A phenylalanine stands out from a helix of bacterial phosphopantetheine adenylyltransferase, our target, beside the edge of a β-sheet. An 82-residue minibinder covers that ring and runs a strand along the sheet. Every structure and outcome here comes from computation, and none from experiment.

Target: MKTKAIYPGSFDPITFGHLDLLKRSRKLFDDLTIAVVVNPHKKALFTIDERVKMIKQATKGYGDIKVDKFDGLLVSYAKKVKANVIIRGLRAIADFEYEFQMALVNRSLNNQLDMVYMMPSVEYTYLSSSIVREVSSLGGDVSKFVPPFIVDRLKEKLKNA

Starting binder: MKRKVYLISEEAAREILAEAFGGKEPESSEPPSPGSSSDTTPFIAKIEDEPDILIQVTARNAEEAREKIKSRLPVIEAKEER

The predicted pose of the binder on its target:
């Protein structure tokens, strides 16, 4: 009777904002999967396999958390893995309004799928992977936003560009 | 440790989010919900001492919503907050 929850995202790369939400989600769900989205139409800084590896390393202290990758519709993936809950981070009220309306649509497609919305801690409210990538590409210090090993990965990846 | 979960109105949820984001809210974020012609509607809940988390389930009524929350989060006791 354990609820299976999934936390979907691109995680390019995973940030302290994501890790904060994952730590809080672990308190609510024993069966938690981080689901990395494969989007062939969007150029990612890190490959899907690199992102999965970094997530596994960053979450080592979080207990038994599964890391998976998927393409296509999130609802279809959730049904395939028999997940009951989607965890979503919110950054603004407009995000909640949009997600609320889309939940009505998704509900009619999968009645067993419910939502948990989490607002980031104040210090991570505007933190995103795209901001991390941009600051890092300009030579900025991102150590406040990602674990040290990811700072190193960003430097390596962007040096070769 | 068990945590209590309280059903709240959509308006109460907006107030929680507004306080969390400094009170800034887009003026154009008011979509009407005329499409709820089905027997179900979204219910929103908050977790005791976790102001940054909202739960949403779709159910026919508050009693069913509480049962879904108990099924999804069995270590949390659901309560109606009115």
């Amino acid at each position: 009777m354990k609820t299976k929850a999934i936390y979907p995202g691109s995680f390019d790369p995973i940030t302290f904002g994501h890790l904060d939400l994952l730590k809080r989600s672990r308190k609510l769900f024993d069966d938690l999967t981080i689901a990395v989205v494969v989007n062939p139409h969007k150029k990612a800084l890190f490959t899907i396999d690199e992102r999965v590896k970094m997530i596994k390393q960053a979450t080592k202290g979080y207990g038994d958390i599964k890391v998976d990758k998927f393409d296509g519709l999130l609802v279809s993936y959730a049904k395939k893995v028999k997940a009951n809950v989607i965890i979503r981070g919110l950054r603004a009220i407009a995000d909640f309004e949009y997600e609320f309306q889309m939940a009505l649509v998704n509900r009619s497609l999968n009645n067993q799928l419910d939502m948990v919305y989490m607002m980031p801690s104040v210090e991570y409210t505007y933190l995103s992977s795209s901001i991390v990538r941009e600051v890092s590409s300009l030579g900025g210090d991102v150590s406040k936003f990602v674990p040290p090993f990811i700072v190193d990965r960003l430097k390596e990846k962007l040096k070769n560009a | 440790m068990k945590r209590k979960v309280y059903l709240i109105s959509e308006e109460a949820a907006r107030e929680i989010l507004a306080e969390a984001f400094g009170g800034k809210e887009p003026e154009s974020s008011e979509p009407p919900s005329p499409g709820s012609s089905s027997d179900t509607t979204p219910f929103i809940a908050k977790i005791e001492d976790e102001p940054d988390i909202l739960i949403q389930v779709t159910a026919r009524n508050a009693e069913e919503a509480r049962e879904k929350i108990k099924s999804r989060l069995p270590v949390i006791e659901a309560k109606e907050e009115r």

The ring is the target's Phe100, with Phe96 a turn away. The binder's third strand pairs with target Met115, Tyr117 and Met119, its first helix reaches the stretch from Leu90 to Ile93, and its second helix faces Asp114. Each step mutates the current lead, the best binder so far.

Q: What does I53V do in the binder's third strand?

A: Predicted binding is essentially unchanged. Valine touches target Met118 just as isoleucine does, so the extra carbon seems dispensable. We keep Ile53.

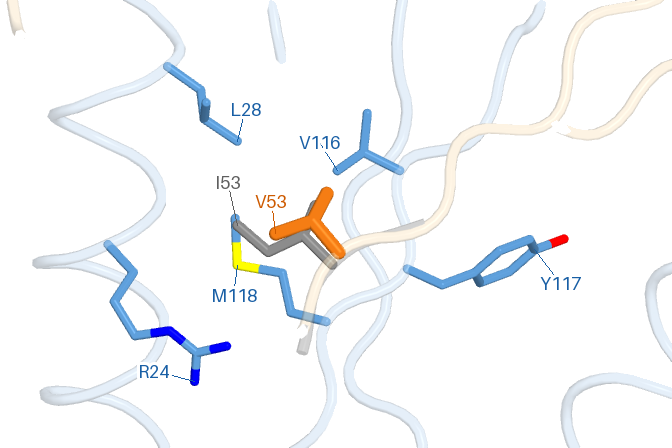
I53V beside target Met118 and Leu28, with the old side chain gray, the new one orange and target residues blue. The close-ups each come from a single predicted structure, whose polar contacts are dashed; the discussion ignores those that don't recur across predictions.

Q: How about L73I, in the loop after the second helix?

A: The prediction comes out level. Isoleucine retains the contact with target Phe29 and adds Leu28, while binder Lys68 loses its hydrogen bond to the backbone of target Asn111. The starting design remains the current lead.

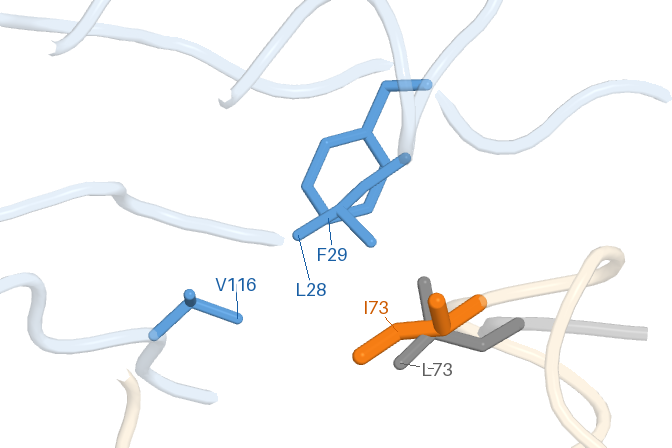
L73I with target Leu28, Phe29 and Val116.

Q: Suppose we make D52V and L73F together?

A: The pair is predicted to strengthen binding and becomes the current lead. Binder Phe73 extends beyond target Phe29 to Val85 and Val116, plausibly filling that nonpolar patch better than leucine or isoleucine. In the loop before the third strand, Val52 gives up aspartate's salt bridge to target Arg24 but keeps the backbone hydrogen bond with Met119. Neither mutation can be credited separately.

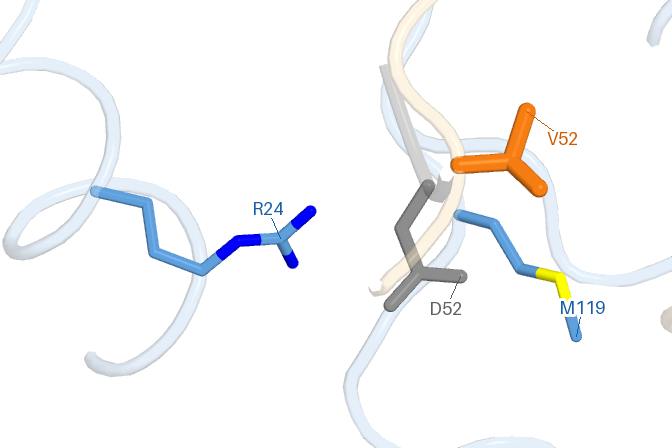
D52V near target Arg24 and Met119.

Q: What follows from F21L in the first helix and I44F in the second strand?

A: The model sees no real difference, and neither is kept. The smaller Leu21 still meets target Arg91, Ala92 and Ile93 but lets go of Leu90 and Met119. Binder Phe44 lies against target Phe100, as isoleucine does, without finding another partner.

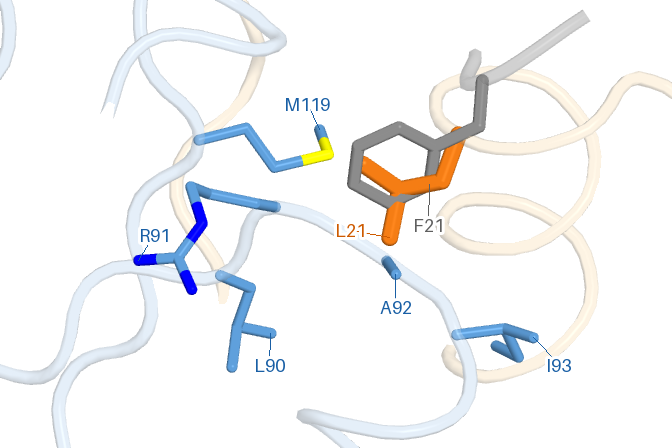
F21L among target Leu90, Arg91, Ala92, Ile93 and Met119.

Q: And I47F, further along the second strand?

A: It is computed to be neutral. Isoleucine only grazes target Leu28, whereas the ring rests against it, but binder Val52 loses its nonpolar contact with target Met119. Closer contact in one spot need not improve the whole, and Ile47 stays.

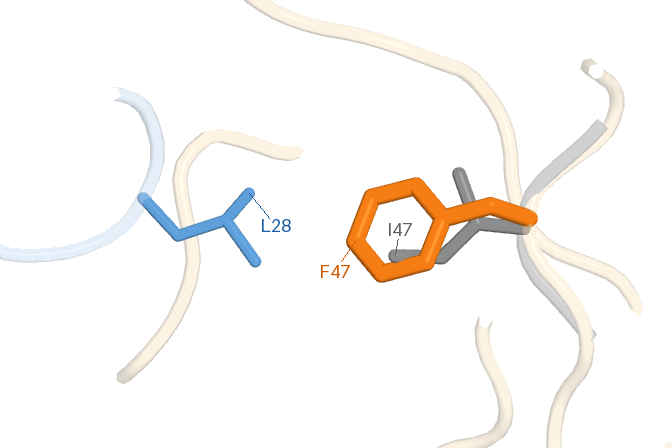
I47F next to target Leu28.

Q: What happens with A13I in the first helix and L54Y in the third strand?

A: This design is far less likely to bind, by the model, and is discarded. In the current lead, binder Ala13 and Leu54 both touch target Phe96, and Leu54 also pairs with Tyr117. The mutant cannot be placed reliably, so we have no new contacts to read. Enlarging two side chains around the same ring may overcrowd it.

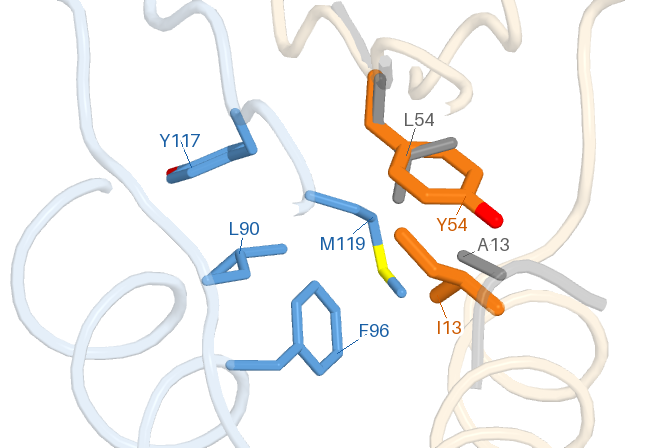
L54Y and A13I with target Leu90, Phe96, Tyr117 and Met119.

Q: How do L17F in the first helix and S33A in a loop fare?

A: They come out behind in the prediction and are dropped. Binder Phe17 keeps leucine's contacts with target Leu90, Ile93 and Phe96 and adds Met119. However, binder Phe21 loses Leu90 and Ile93, and Leu54 loses Phe96, suggesting that the ring displaces its neighbors. Position 33 has no stable contact in either form.

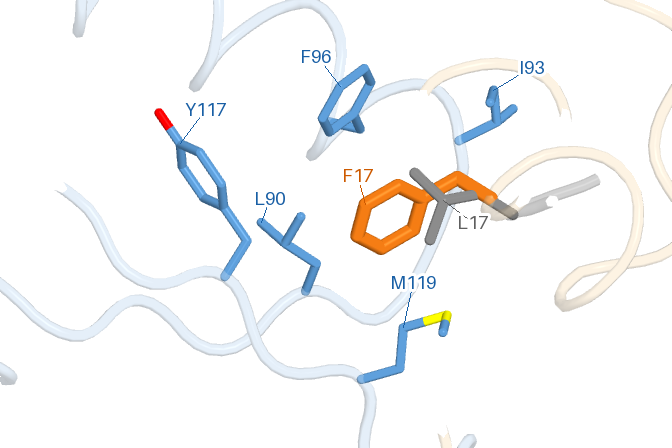
L17F amid target Leu90, Ile93, Phe96 and Met119.

Q: What of L17V with G23E, in the loop after the first helix?

A: This step is predicted to boost binding, and both mutations carry forward. Binder Val17 reaches the same target residues as Phe17 with much less bulk. Where glycine has no lasting contact, Glu23 lies along target Ala92 and Ile93 and hydrogen-bonds to the Ile93 backbone. Either could explain the gain, which comes even though binder Val52 loses its backbone bond to Met119.

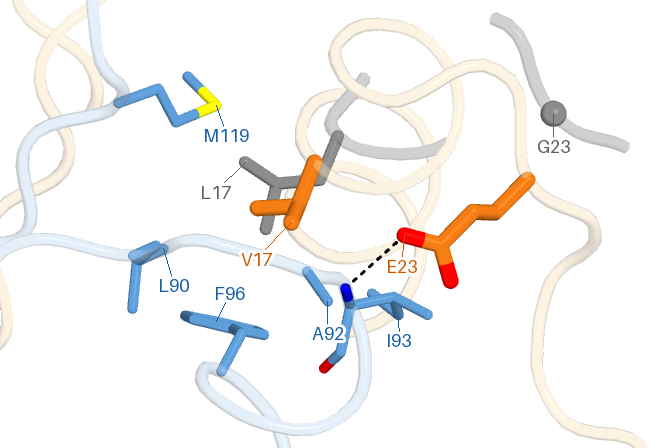
L17V and G23E with target Leu90, Ala92, Ile93, Phe96 and Met119.

Q: Now take F21W, P51F and Q56M at once. What results?

A: The trio is computed to be strongly unfavorable, and the current lead stands. No trustworthy arrangement of the complex emerges. Beforehand, binder Phe21 nestles among target Leu90, Ala92, Met119 and Thr125, the loop residue Pro51 sits against Met119 to Ser121, and Gln56 hydrogen-bonds to Tyr117. Larger rings may not fit, and methionine cannot replace the amide's bond, but the cause is unresolved.

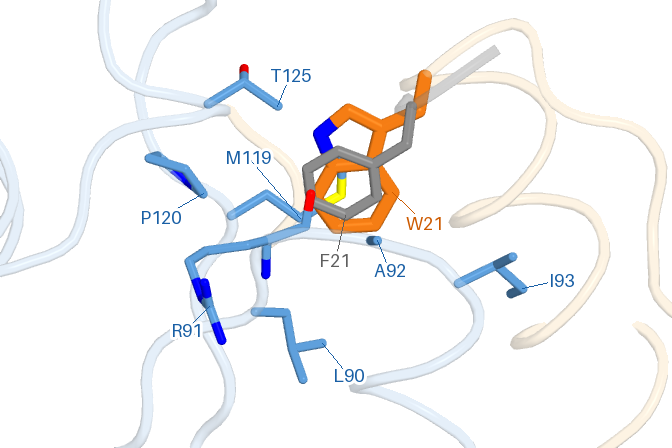
F21W surrounded by target Leu90, Arg91, Ala92, Met119 and Thr125.

Q: What does Q56F do alone, in the third strand?

A: It is predicted to weaken binding, so Gln56 stays. The ring keeps target Phe100, Tyr117 and the backbone pairing with Met115, and adds Phe96 and Ala103. Yet glutamine's hydrogen bond to Tyr117 disappears, as does binder Leu54's side-chain contact with that tyrosine. A polar partner for Tyr117 appears to be worth more here than added nonpolar surface.

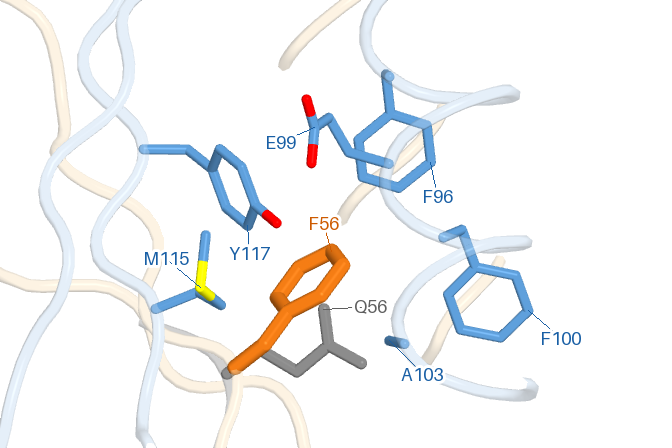
Q56F with target Phe96, Phe100, Ala103 and Tyr117.

Q: Does K68R, in the second helix, matter?

A: Yes, it comes out ahead in the prediction and joins the current lead. Both side chains form a salt bridge with target Asp114, but arginine also hydrogen-bonds to the backbone of Asn111, a link that lysine makes in the starting design and has since lost. The broad guanidinium group probably serves both partners more easily.

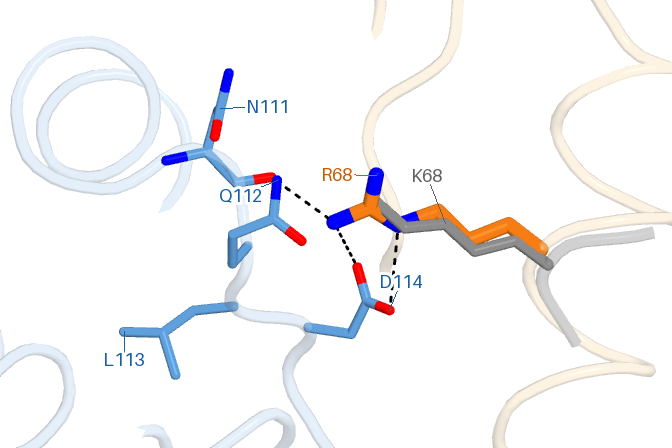
K68R near target Asn111 and Asp114.

Q: What if F21L is combined with the loop mutation S36M?

A: Predicted binding holds steady, and we adopt neither. Binder Leu21 preserves most of phenylalanine's contacts, missing target Thr125, while Met36, like serine, finds no consistent partner. Leucine again seems an adequate substitute at position 21.

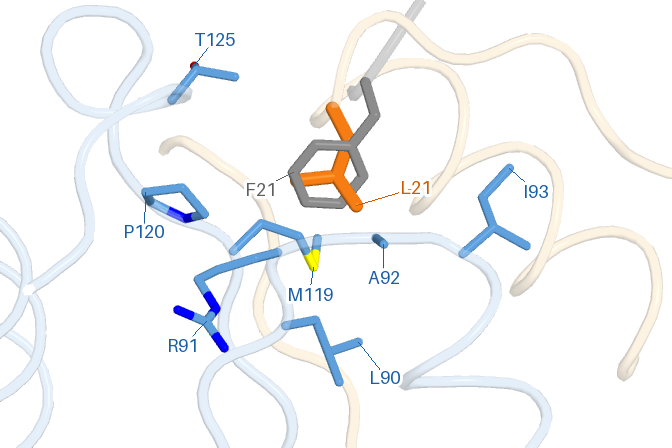
F21L with target Leu90, Arg91, Ala92, Met119, Pro120 and Thr125.

Q: Where do A18L, E23I and I44V take us?

A: They are predicted to diminish binding sharply and are set aside. In the first helix, Leu18 presses on target Ile93, which alanine only brushes, while binder Val17 loses that contact. Ile23 still touches Ile93 but forfeits Ala92 and glutamate's hydrogen bond. Val44 retains target Phe100, though binder Pro42 slips off it, and binder Asp49's salt bridge to target Arg24 breaks. The lost polar bonds may contribute, but no single mutation is isolated.

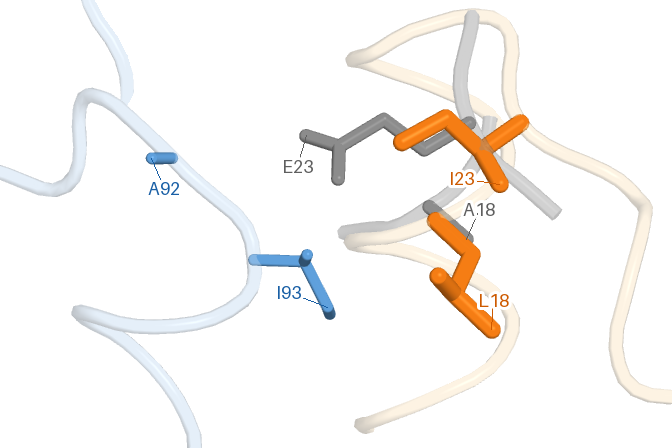
E23I and A18L beside target Ala92 and Ile93.

Q: Consider D49S, I55N and R68I. What is the verdict?

A: The combination falls far behind in the prediction and is rejected. The loop residue Ser49 abandons the salt bridge with target Arg24. Ile68 loses both the Asp114 salt bridge and the Asn111 hydrogen bond. In the third strand, Asn55 gains a bond to the backbone of target Met115, which isoleucine scarcely reaches. Removing charge pairs on both flanks of the interface is a plausible cause.

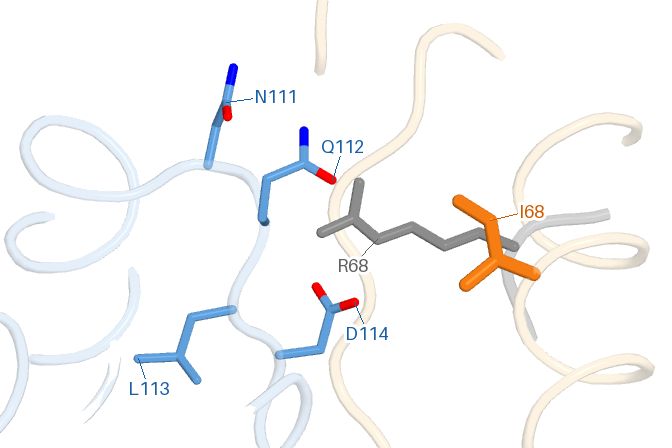
R68I with target Asn111 and Asp114.

Q: How much does P51A change by itself?

A: Binding is predicted to weaken greatly, so Pro51 stays. Alanine preserves the backbone hydrogen bond to target Arg24 but loses proline's contacts with Met119, Pro120 and Ser121. Binder Val52 regains its hold on Met119, evidently without compensating. Proline's compact ring probably both fits this surface and stiffens the loop, which would also agree with the result of the step containing P51F.

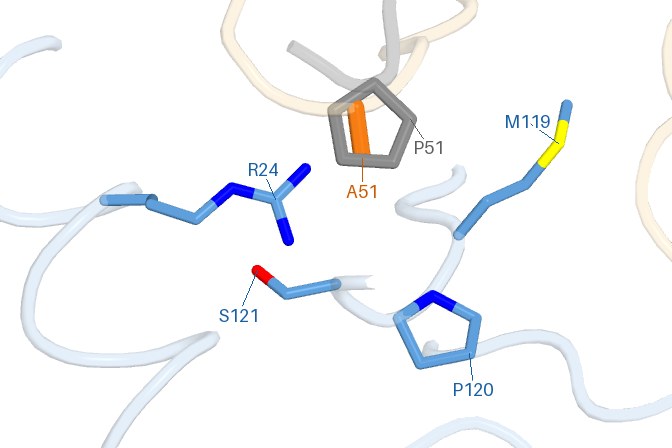
P51A near target Arg24, Met119, Pro120 and Ser121.

Q: What do S36M, I44F and T58F do together?

A: They are computed to be favorable, and all are kept. In the third strand, threonine touches only target Arg107, whereas Phe58 spreads across Ala103, Leu104 and Arg107. Binder Phe44 now meets both target Phe96 and Phe100, and Met36 reaches Ser108. Broader coverage of this helix likely helps. S36M and I44F each appear in earlier neutral steps, which hints at T58F, although their company differs there.

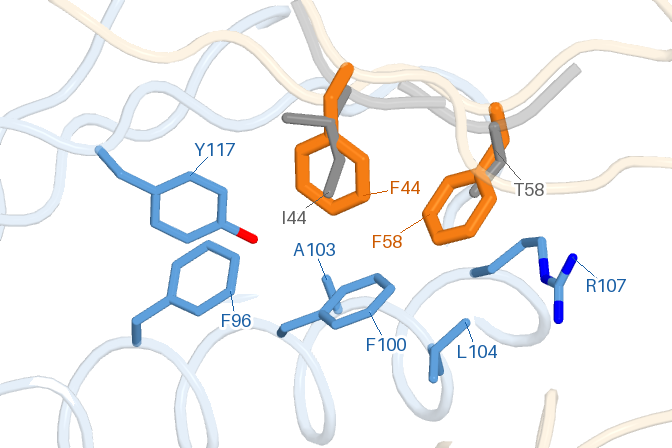
T58F and I44F with target Phe96, Phe100, Ala103, Leu104 and Arg107.

That design is the best overall, confidently modelled and far ahead of the start in predicted binding. It carries L17V, G23E, S36M, I44F, D52V, T58F, K68R and F73 from L73F.

Final binder: MKRKVYLISEEAAREIVAEAFGEKEPESSEPPSPGMSSDTTPFFAKIEDEPVILIQVFARNAEEARERIKSRFPVIEAKEER

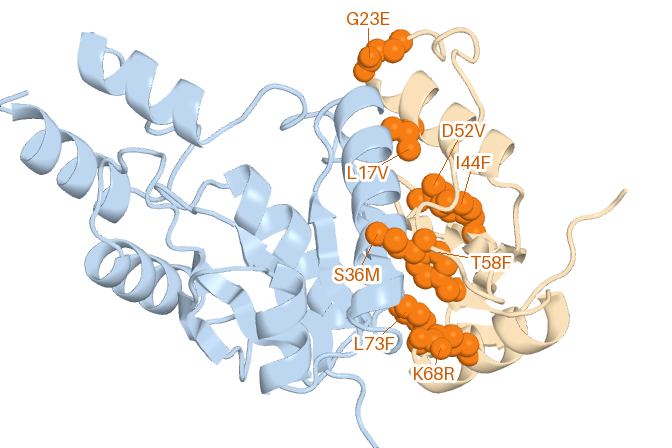
The final complex, with the target pale blue, the binder pale orange and side chains that differ from the start shown as orange spheres.

So what does this target want? The predictions favor a binder strand paired with target Met115 and Tyr117, with Leu54 along it and glutamine at 56 to hydrogen-bond to the tyrosine. They favor Pro51 against target Met119 and Pro120, and arginine at 68 to engage Asp114 and Asn111.

With less certainty, since these positions change in groups, they favor aromatic rings at binder 44 and 58 over the target's Phe100 helix and at 73 by Phe29. Likewise, they favor a compact nonpolar residue at 17, phenylalanine or leucine at 21, glutamate at 23 for the target's Ile93 backbone, and aspartate at 49 for Arg24. They argue against extra bulk at binder 13, 17 and 54 around target Phe96, against replacing Pro51, and against trading the side-chain hydrogen bonds and salt bridges of binder 23, 49, 56 and 68 for more nonpolar contact.